Designing an antibody against a DUF1659 domain protein

The surface covered by this antibody Fv lay on a DUF1659 domain-containing protein from Desulfitobacteriaceae. It combined a largely hydrophobic helical face, strands carrying several charged side chains, and a loop that offered both backbone and side-chain groups for hydrogen bonding. All the structures and binding effects described here came from a predictive model, not from laboratory experiments.

Target sequence: MTVVSIPLATEMIVRYQTGMVNGSPVIRQKSITGLKADVTDTDLYEVAVALFDLLDYPLISVTRNNRYDLIEE

Starting antibody: VH: QVQLQQSGPRLVRPSQTLSLTCAISGDSVSKRFKYWSWIRQSPSRGLEWLGRTYYFTGFSNDYAVSVKSRITVNPDTSRNQFTLQLNSVTPEDTALYYCARDDLSQLIEAFDYWGQGTLVTVSS VL: QSALTQPASVSGSPGQSITISCTGTSSDIGYYDIVSWYQQHPDKAPKVLLYDVSERPSGVSSRFSGSKSGNTASLTISGLQAEDQADYHCSSYTIGDTWVFGGGTKLTVL

Predicted starting complex, target first:
């Protein structure tokens, strides 16, 4: 039995700071979509940095989620 | 301000290719974080997103599953426009076709600018 | 068949509030919080009212508000006015990197 994985979707979840309340940062999260399944981690991270340079919010973290189908050949 | 101007034929024969153009002013098809979509509207199916082109590290496309085998959306940076090609059309492809933009540069994912619409009839 | 289900029509009187629902599968509307709503008057292109479930673009009245719970998003219009009589469409970004739309809701202001 040979099983292969078929890439379906790549999502980037960015967390960023929009302010402070009582000395604690206010963190928001956004799912960024429309990325090709074969995008490298380096290119994906560069996209996040470039976007948040435009927005002038501190970027806290970038998380990559990948989705695959598993099928029998 | 951003404007999307559509052009293309309004009558197409079955089995032929439907081709439409969306010219962009006030923005650029090659700007990062901008998505350029085709959406159609018919009485039987309502609004239906067809596909898009966009530029992040290079030009890329996403297409709706229902038309993926027949659709191509191409950017044209020299004319600042993008095109729809839908092959092997049937009468079910008769619809009012729109081009539209969504702009991630403000963390917005919604179609904020629309073309004027082009009614395309597929008939013998 | 539209991927997202909306009521075909709703009605209300001036000054009342109404809510339009938009329901789909987990993969179509439940996974992301990327839901937008559009108003469409006859013979006009749709105009965005809300994005990211509840965010209003500049220039859109605060009478329009949105929410989402599980696989159902809702548009609420408060203080109905005659000019609100139009078709309303929901849209969601899917896990498959596509957009899907609801079938549309005709709002009649009585």
């Amino acid at each position: 039995m040979t099983v292969v994985s078929i890439p379906l979707a790549t999502e980037m979840i960015v967390r960023y700071q929009t302010g402070m309340v009582n000395g604690s940062p206010v963190i928001r999260q956004k799912s960024i979509t429309g990325l090709k399944a074969d995008v490298t981690d380096t290119d994906l991270y560069e996209v996040a940095v470039a976007l948040f340079d435009l927005l002038d919010y501190p970027l806290i973290s970038v998380t990559r989620n990948n989705r695959y189908d598993l099928i029998e050949e | 301000q951003v404007q999307l101007q559509q052009s293309g034929p309004r009558l197409v024969r079955p089995s032929q290719t439907l081709s439409l153009t969306c010219a962009i002013s006030g923005d650029s098809v090659s700007k990062r974080f901008k998505y350029w979509s085709w959406i159609r509207q018919s009485p039987s199916r309502g609004l239906e997103w067809l596909g898009r082109t966009y530029y992040f590290t290079g030009f890329s496309n996403d297409y709706a599953v229902s038309v993926k085998s027949r659709i191509t959306v191409n950017p044209d940076t020299s004319r600042n426009q993008f095109t729809l090609q839908l092959n092997s059309v049937t009468p079910e492809d008769t619809a009012l076709y729109y081009c539209a933009r969504d702009d991630l540069s403000q963390l917005i994912e919604a179609f904020d600018y629309w073309g004027q619409g082009t009614l395309v009839t597929v008939s013998s | 068949q539209s991927a997202l289900t909306q009521p075909a029509s709703v009605s209300g009187s001036p000054g009342q509030s109404i809510t339009i629902s938009c329901t789909g599968t987990s993969s179509d509307i439940g996974y992301y919080d990327i839901v937008s709503w559009y108003q469409q008057h006859p013979d006009k292109a749709p105009k965005v009212l809300l994005y990211d479930v509840s965010e209003r673009p500049s220039g859109v009245s605060s009478r329009f508000s949105g929410s989402k719970s599980g696989n159902t998003a809702s548009l609420t219009i408060s203080g109905l006015q005659a000019e609100d009589q139009a078709d309303y469409h929901c849209s969601s970004y899917t896990i498959g990197d596509t957009w899907v739309f609801g079938g549309g809701t005709k709002l009649t202001v009585l």

Residues were numbered sequentially along each chain, not by an antibody convention. In the starting complex, the heavy chain covered the helical face and much of the loop from target Thr33 to Lys36, while the light chain lay mainly over the strands. Each mutant was built from and compared with the parent sequence, meaning the best design up to that point, and its changes were carried forward only if it did better.

With light-chain Ile95Glu, the antibody was predicted to hold the target about as firmly as before. The isoleucine, in CDR-L3, had rested against target Arg67, and glutamate kept that contact while adding a salt bridge. A charged group must shed water to form such a pair, which may have cancelled the benefit. The parent sequence stayed as it was.

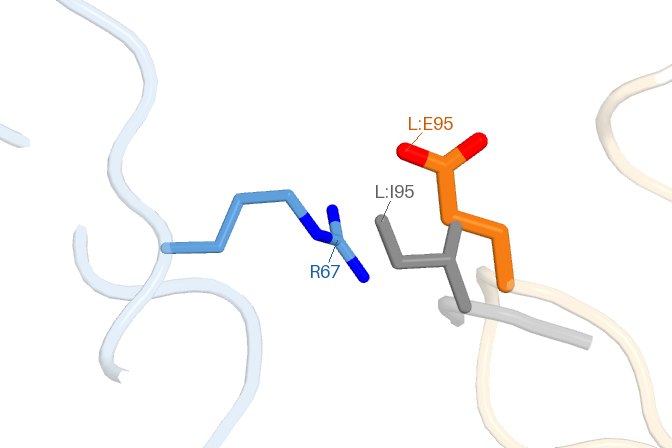
Light-chain Ile95Glu beside target Arg67, with the old side chain in gray, the new one in orange and the target in blue. The close-ups each come from a single predicted structure, whose polar contacts are dashed; the description keeps to bonds found in a majority of the models.

Our model estimated that heavy-chain Arg32Ile/Leu107Asn with light-chain Tyr32His greatly diminished binding. In the parent sequence, heavy-chain Arg32 formed a salt bridge with target Glu46, heavy-chain Leu107 lay against target Tyr16, Phe52 and Leu55, and light-chain Tyr32 covered target Glu11, Ser31 and Thr33. The mutant could not be placed reliably on the target, so its contacts were unknown. Removing a charge pair and putting a polar amide at a hydrophobic patch were both plausible costs, but their effects could not be separated.

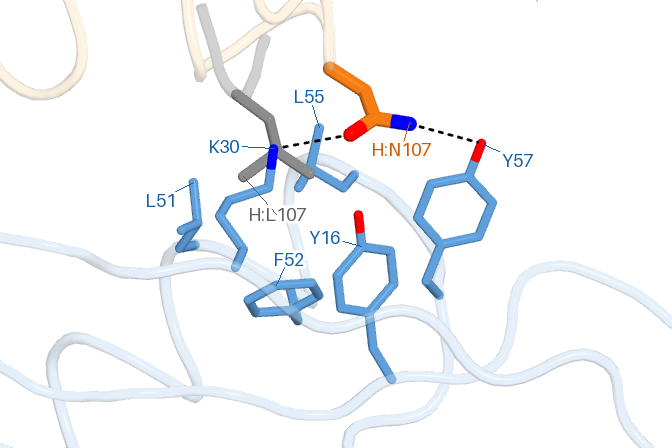
Heavy-chain Leu107Asn with the target patch around Tyr16, Phe52 and Leu55.

For heavy-chain Leu107Met, predicted binding was steady. Methionine at this CDR-H3 position met target Tyr16, Phe52 and Leu55, as leucine had, and also reached Lys30. A flexible, nonpolar side chain of similar volume apparently served the patch equally well, and leucine was retained.

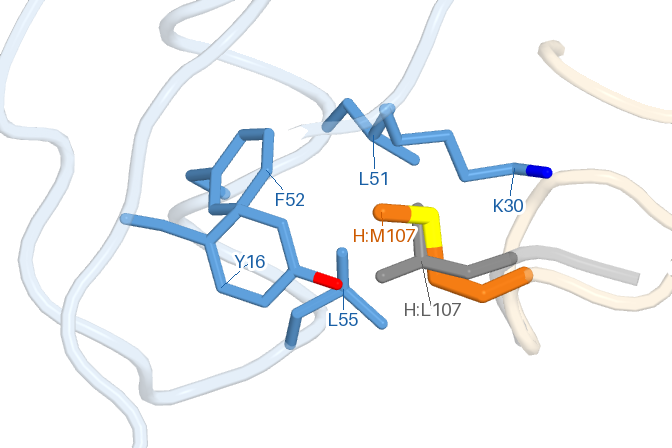
Heavy-chain Leu107Met among target Tyr16, Lys30, Leu51, Phe52 and Leu55.

With light-chain Asp97Val, the modelled hold on the target was essentially unchanged. The CDR-L3 aspartate had only grazed target Leu8, Ala9 and the loop from Thr33 to Leu35, and valine grazed Ala9 alone. Elsewhere, light-chain Tyr32 gained a hydrogen bond to target Glu11. Position 97 seemed too peripheral here for its charge to matter much, and the change was not kept.

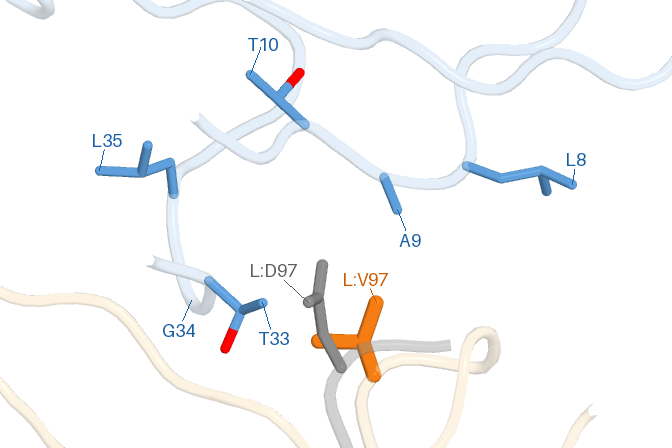
Light-chain Asp97Val near target Leu8, Ala9, Thr33, Gly34 and Leu35.

The model estimated that light-chain Ile34Leu boosted binding by a large margin. Both side chains, in CDR-L1, made only glancing contact with target Lys30, Ser31 and Thr33, although heavy-chain Leu107 now also leaned on Lys30. Moving the side-chain branch one carbon away from the backbone may have let the neighbouring loops settle better, but the contacts did not explain so large a gain. This mutant became the parent sequence.

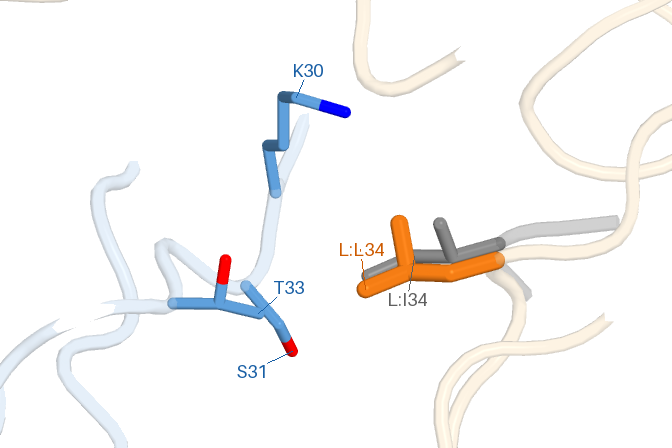
Light-chain Ile34Leu beside target Lys30, Ser31 and Thr33.

For heavy-chain Leu107Val, computed binding was far lower. Leucine in the new parent sequence touched target Tyr16, Lys30, Leu55 and Tyr57, whereas the valine mutant gave no trustworthy arrangement of the complex. Valine is also hydrophobic, but it is shorter and branches next to the backbone. Since methionine had been tolerated, this position probably needed reach as well as nonpolar character.

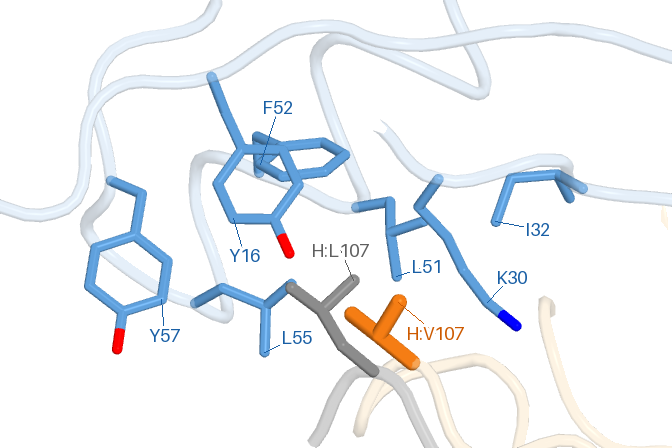
Heavy-chain Leu107Val with target residues including Tyr16, Lys30, Leu55 and Tyr57.

With heavy-chain Phe33Leu, the antibody was expected to hold the target much less firmly. The CDR-H1 phenylalanine had spread across target Val47, Ala50, Leu51 and Leu54 on the helical face, and leucine reached only Val47. Heavy-chain Arg32 also traded its salt bridge with target Glu46 for contact with Val47, and heavy-chain Leu104 lost target Leu51. New contacts from heavy-chain Phe56 to target Val39 and Leu44 did not compensate. The broad ring seemed to help seat the heavy chain on the helix.

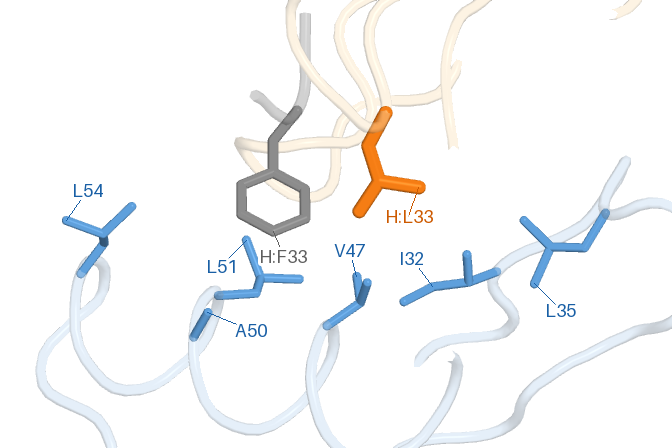
Heavy-chain Phe33Leu facing target Val47, Ala50, Leu51 and Leu54.

Our model estimated that light-chain Tyr93Thr diminished binding. The CDR-L3 tyrosine had rested on target Thr33, which the smaller threonine scarcely reached. Heavy-chain Glu109 lost its hydrogen bond to Thr33, and heavy-chain Leu107 lost target Lys30 and Tyr57. The light chain gained other contacts, including hydrogen bonds to target Arg67, but these apparently could not replace a large side chain against the loop.

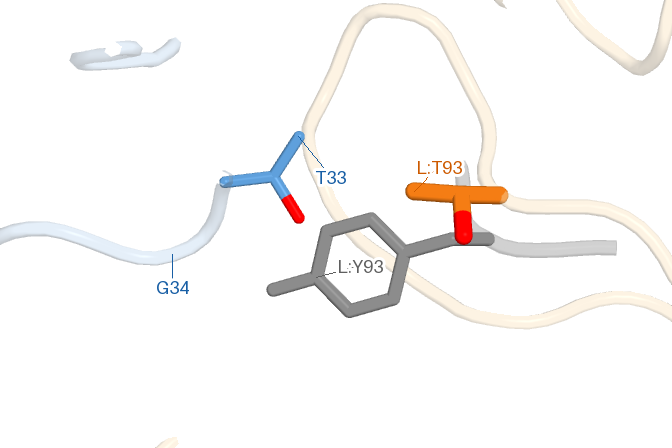
Light-chain Tyr93Thr beside target Thr33 and Gly34.

For heavy-chain Phe33Met, predicted binding fell sharply. Methionine touched target Leu35 and Val47 but gave up Ala50, Leu51 and Leu54. The salt bridge from heavy-chain Arg32 to target Glu46 disappeared again, as did the hydrogen bond from heavy-chain Tyr35 to the backbone of target Thr33. The similar results with leucine and methionine suggested that the size and flat shape of phenylalanine mattered beyond its hydrophobicity.

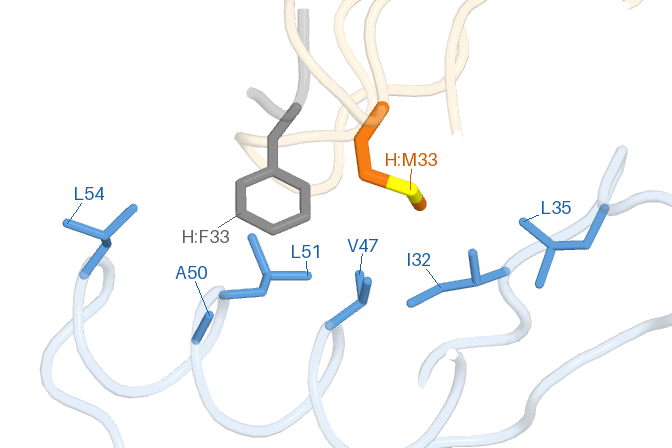
Heavy-chain Phe33Met with target Leu35, Val47, Ala50, Leu51 and Leu54.

With heavy-chain Arg52Ser/Tyr54Arg, the modelled antibody held the target less firmly. In CDR-H2, Arg52 had brushed target Thr33 and Gly34, and serine made no lasting contact. Arginine at 54 preserved the tyrosine's hydrogen bond to the Gly34 backbone, but lost its close fit against that residue and brought a positive charge near target Lys36. Repulsion was a reasonable explanation, although neither change was tested alone.

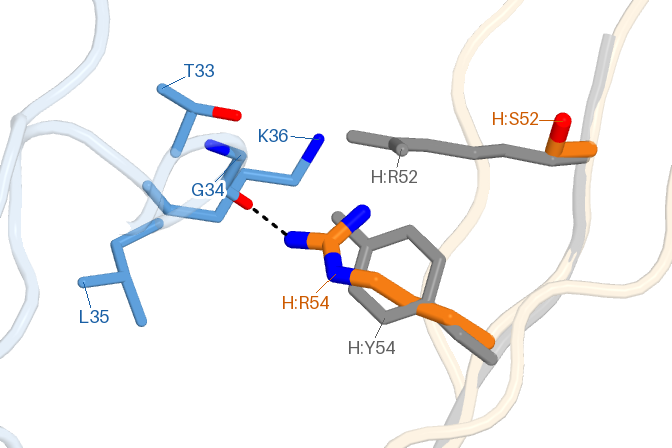
Heavy-chain Arg52Ser/Tyr54Arg along target Thr33, Gly34, Leu35 and Lys36.

By the model's estimate, heavy-chain Arg32Leu with light-chain Tyr93Gln weakened binding severely. Leucine could not continue the salt bridge with target Glu46 and found no stable partner, while glutamine replaced the tyrosine's packing against target Thr33 with a hydrogen bond. The heavy chain also lost contacts with target Thr33, Gly34 and Leu51. This mutant by itself did not show how the cost was divided.

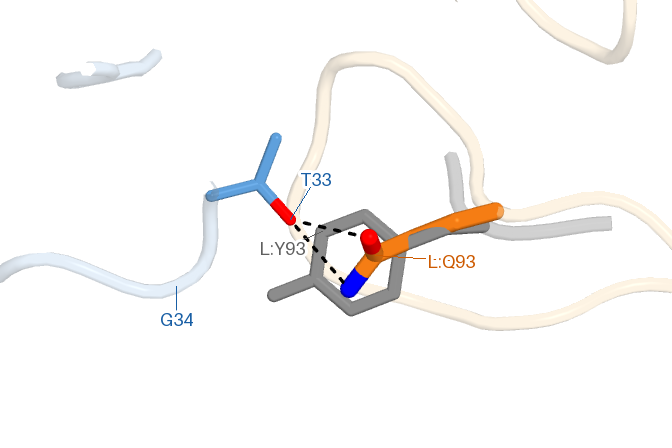
Light-chain Tyr93Gln beside target Thr33 and Gly34.

For heavy-chain Arg32Leu alone, computed binding was far lower. The salt bridge from CDR-H1 to target Glu46 was gone, and leucine had no persistent contact in its place. Heavy-chain Tyr35 and Asn61 lost their hydrogen bonds to target Thr33 and Lys36, respectively. This change was therefore sufficient for a large predicted loss, perhaps because the charge pair helped keep the heavy chain aligned with the target loop.

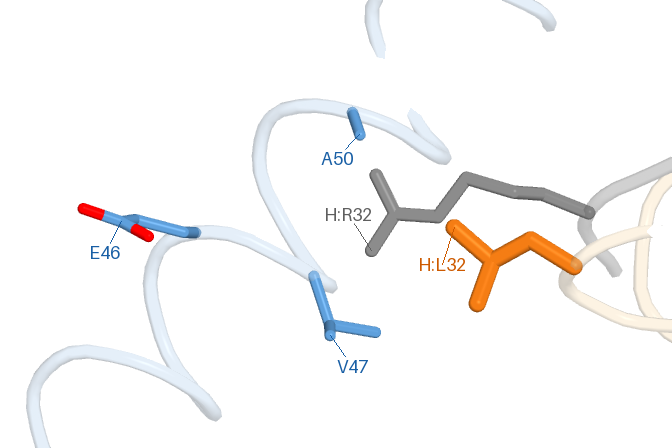
Heavy-chain Arg32Leu opposite target Glu46, Val47 and Ala50.

With light-chain Tyr32Ile/Ile95Val, the antibody was predicted to hold the target more firmly. Isoleucine at 32 maintained the tyrosine's contacts with target Glu11 and Ser31. Valine at 95 stayed against target Arg67, added Leu8, and formed a backbone-to-backbone hydrogen bond with Ala9, which light-chain Tyr31 now touched too. Smaller side chains may have let the light chain approach the strand more closely, though the credit could not be assigned to either one. Both changes entered the parent sequence.

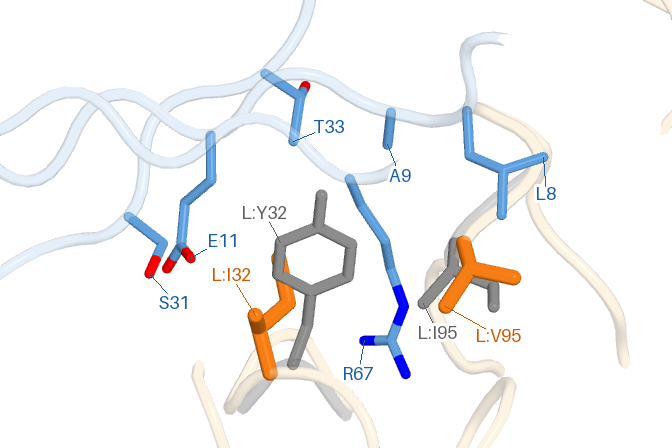
Light-chain Tyr32Ile/Ile95Val with target Leu8, Ala9, Glu11, Ser31 and Arg67.

Our model estimated that heavy-chain Tyr35Ile/Thr57Pro greatly diminished binding. Tyr35, in CDR-H1, had lain against target Thr33 and hydrogen bonded to both its backbone and its side chain, while Thr57, in CDR-H2, had only skimmed target Val47. Neither replacement engaged the target consistently. Losing the tyrosine was the more visible cost, but proline restricts the backbone and could also have disturbed its loop.

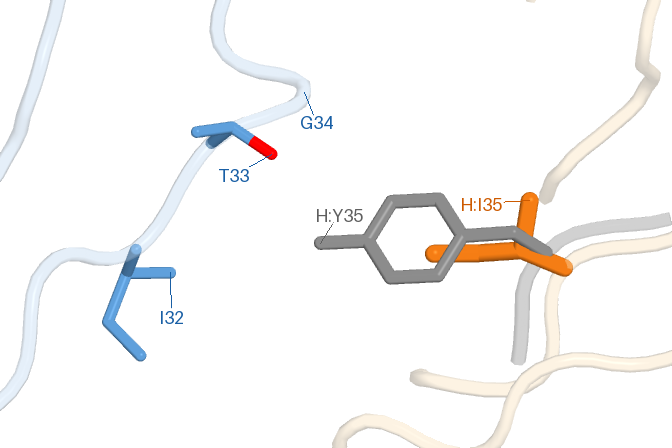
Heavy-chain Tyr35Ile beside target Ile32, Thr33 and Gly34.

For heavy-chain Tyr35Phe/Asn61Glu/Leu107Phe, predicted binding was lower. Without the hydroxyl group, residue 35 lost its hydrogen bonds and hardly met target Thr33. Glutamate at 61 kept the hydrogen bond to target Lys36, understandably for a bond made through the antibody's backbone. Phenylalanine at 107 covered much the same patch as leucine, gaining target Lys30 and losing Tyr57. Hydrogen bonds from heavy-chain Glu109 to target Thr33 and from light-chain Val95 to target Ala9 also vanished. The missing hydroxyl was a likely contributor, but it was not isolated.

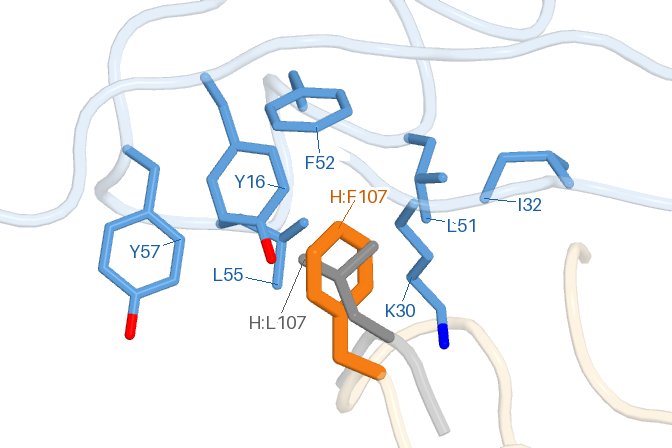
Heavy-chain Leu107Phe among target Tyr16, Lys30, Leu51, Phe52, Leu55 and Tyr57.

With heavy-chain Phe56Ile, the modelled antibody held the target about as firmly as the parent sequence did. The CDR-H2 ring had touched target Gly34, Leu35 and Val47. Isoleucine kept only Val47, and heavy-chain Tyr54 lost its hydrogen bond to the Gly34 backbone. These contacts seemed more dispensable than those of heavy-chain Phe33, a reminder that visible contacts differ in value. With no gain, Phe56 stayed.

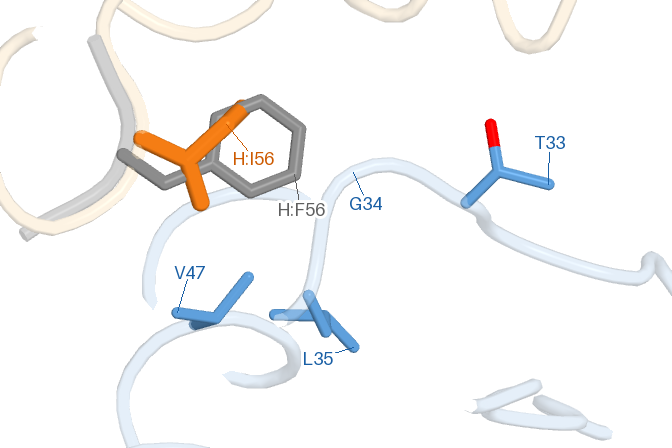
Heavy-chain Phe56Ile near target Thr33, Gly34, Leu35 and Val47.

The model estimated that heavy-chain Tyr54Met/Gly58Arg with light-chain Gly96Tyr boosted binding. Neither glycine had made a stable contact, whereas the new CDR-H2 arginine formed a salt bridge with target Asp38 and the new CDR-L3 tyrosine rested on target Leu8. Methionine stayed against target Gly34 but gave up the old tyrosine's hydrogen bonds to Gly34 and Lys36. Heavy-chain Ser60 gained contact with Lys36, and heavy-chain Phe33 lost target Val47. Extending the interface at its edges plausibly outweighed the losses, and the three changes passed together into the parent sequence.

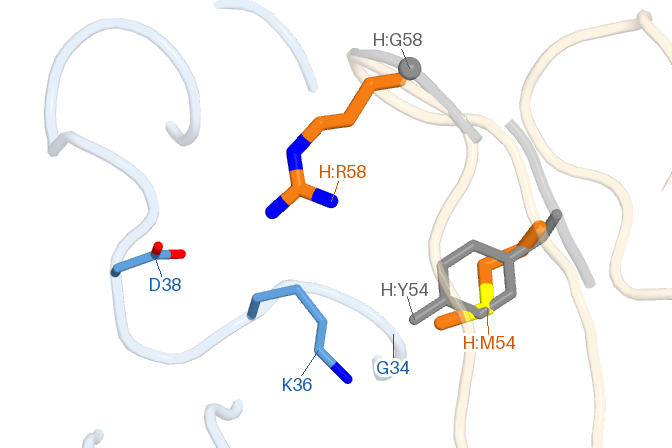
Heavy-chain Tyr54Met/Gly58Arg with target Gly34, Lys36 and Asp38.

For heavy-chain Arg52Leu/Asn61Trp with light-chain Leu34Glu, computed binding was much lower. In the parent sequence, heavy-chain Arg52 hydrogen bonded to target Thr33, the backbone of heavy-chain Asn61 bonded to target Lys36, and light-chain Leu34 lightly touched target Lys30, Ser31 and Thr33. The model found no dependable placement for the mutant. A lost hydrogen bond, a bulky tryptophan or a charge in place of leucine could each have contributed, and the changes were discarded.

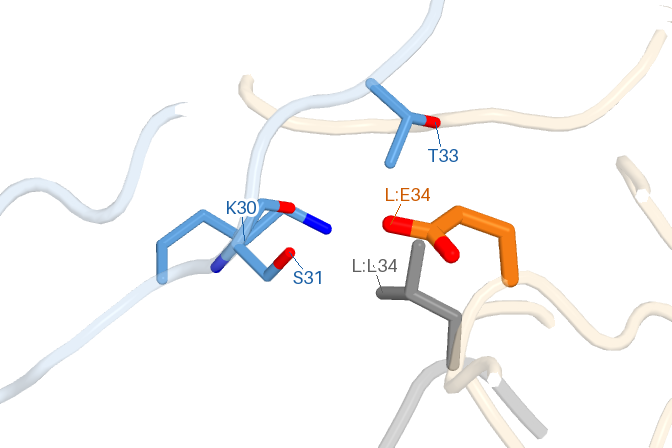
Light-chain Leu34Glu with target Lys30, Ser31 and Thr33.

The best design overall carried heavy-chain Tyr54Met/Gly58Arg and light-chain Tyr32Ile/Ile34Leu/Ile95Val/Gly96Tyr. It was predicted to bind far better than the starting antibody, and its interface was modelled with confidence.

Final antibody: VH: QVQLQQSGPRLVRPSQTLSLTCAISGDSVSKRFKYWSWIRQSPSRGLEWLGRTMYFTRFSNDYAVSVKSRITVNPDTSRNQFTLQLNSVTPEDTALYYCARDDLSQLIEAFDYWGQGTLVTVSS VL: QSALTQPASVSGSPGQSITISCTGTSSDIGYIDLVSWYQQHPDKAPKVLLYDVSERPSGVSSRFSGSKSGNTASLTISGLQAEDQADYHCSSYTVYDTWVFGGGTKLTVL

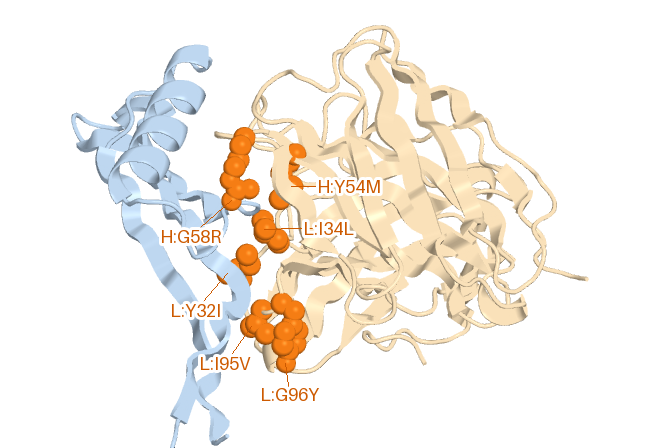
The whole final complex, with the target in pale blue, the antibody in pale orange and the side chains that differ from the start as orange spheres.

On the target's helical face, the predictions favored an aromatic ring at heavy-chain 33 and an arginine at heavy-chain 32 to pair with target Glu46. At heavy-chain 107 they favored a nonpolar side chain with the reach of leucine or methionine, set against target Tyr16, Phe52 and Leu55. Around target Thr33 they favored tyrosine at light-chain 93 and, on the weaker evidence of combined changes, a hydrogen-bonding tyrosine at heavy-chain 35.

Predicted gains came from leucine at light-chain 34, from smaller aliphatic residues at light-chain 32 and 95 together, and from the combination of heavy-chain Met54, heavy-chain Arg58 facing target Asp38, and light-chain Tyr96 facing target Leu8. Heavy-chain 56 and light-chain 97 tolerated the changes tried. The predictions argued against replacing the ring at heavy-chain 33 with an aliphatic chain, removing the charge at heavy-chain 32, shortening heavy-chain 107 or light-chain 93, and, more tentatively, placing a positive charge at heavy-chain 54 beside target Lys36.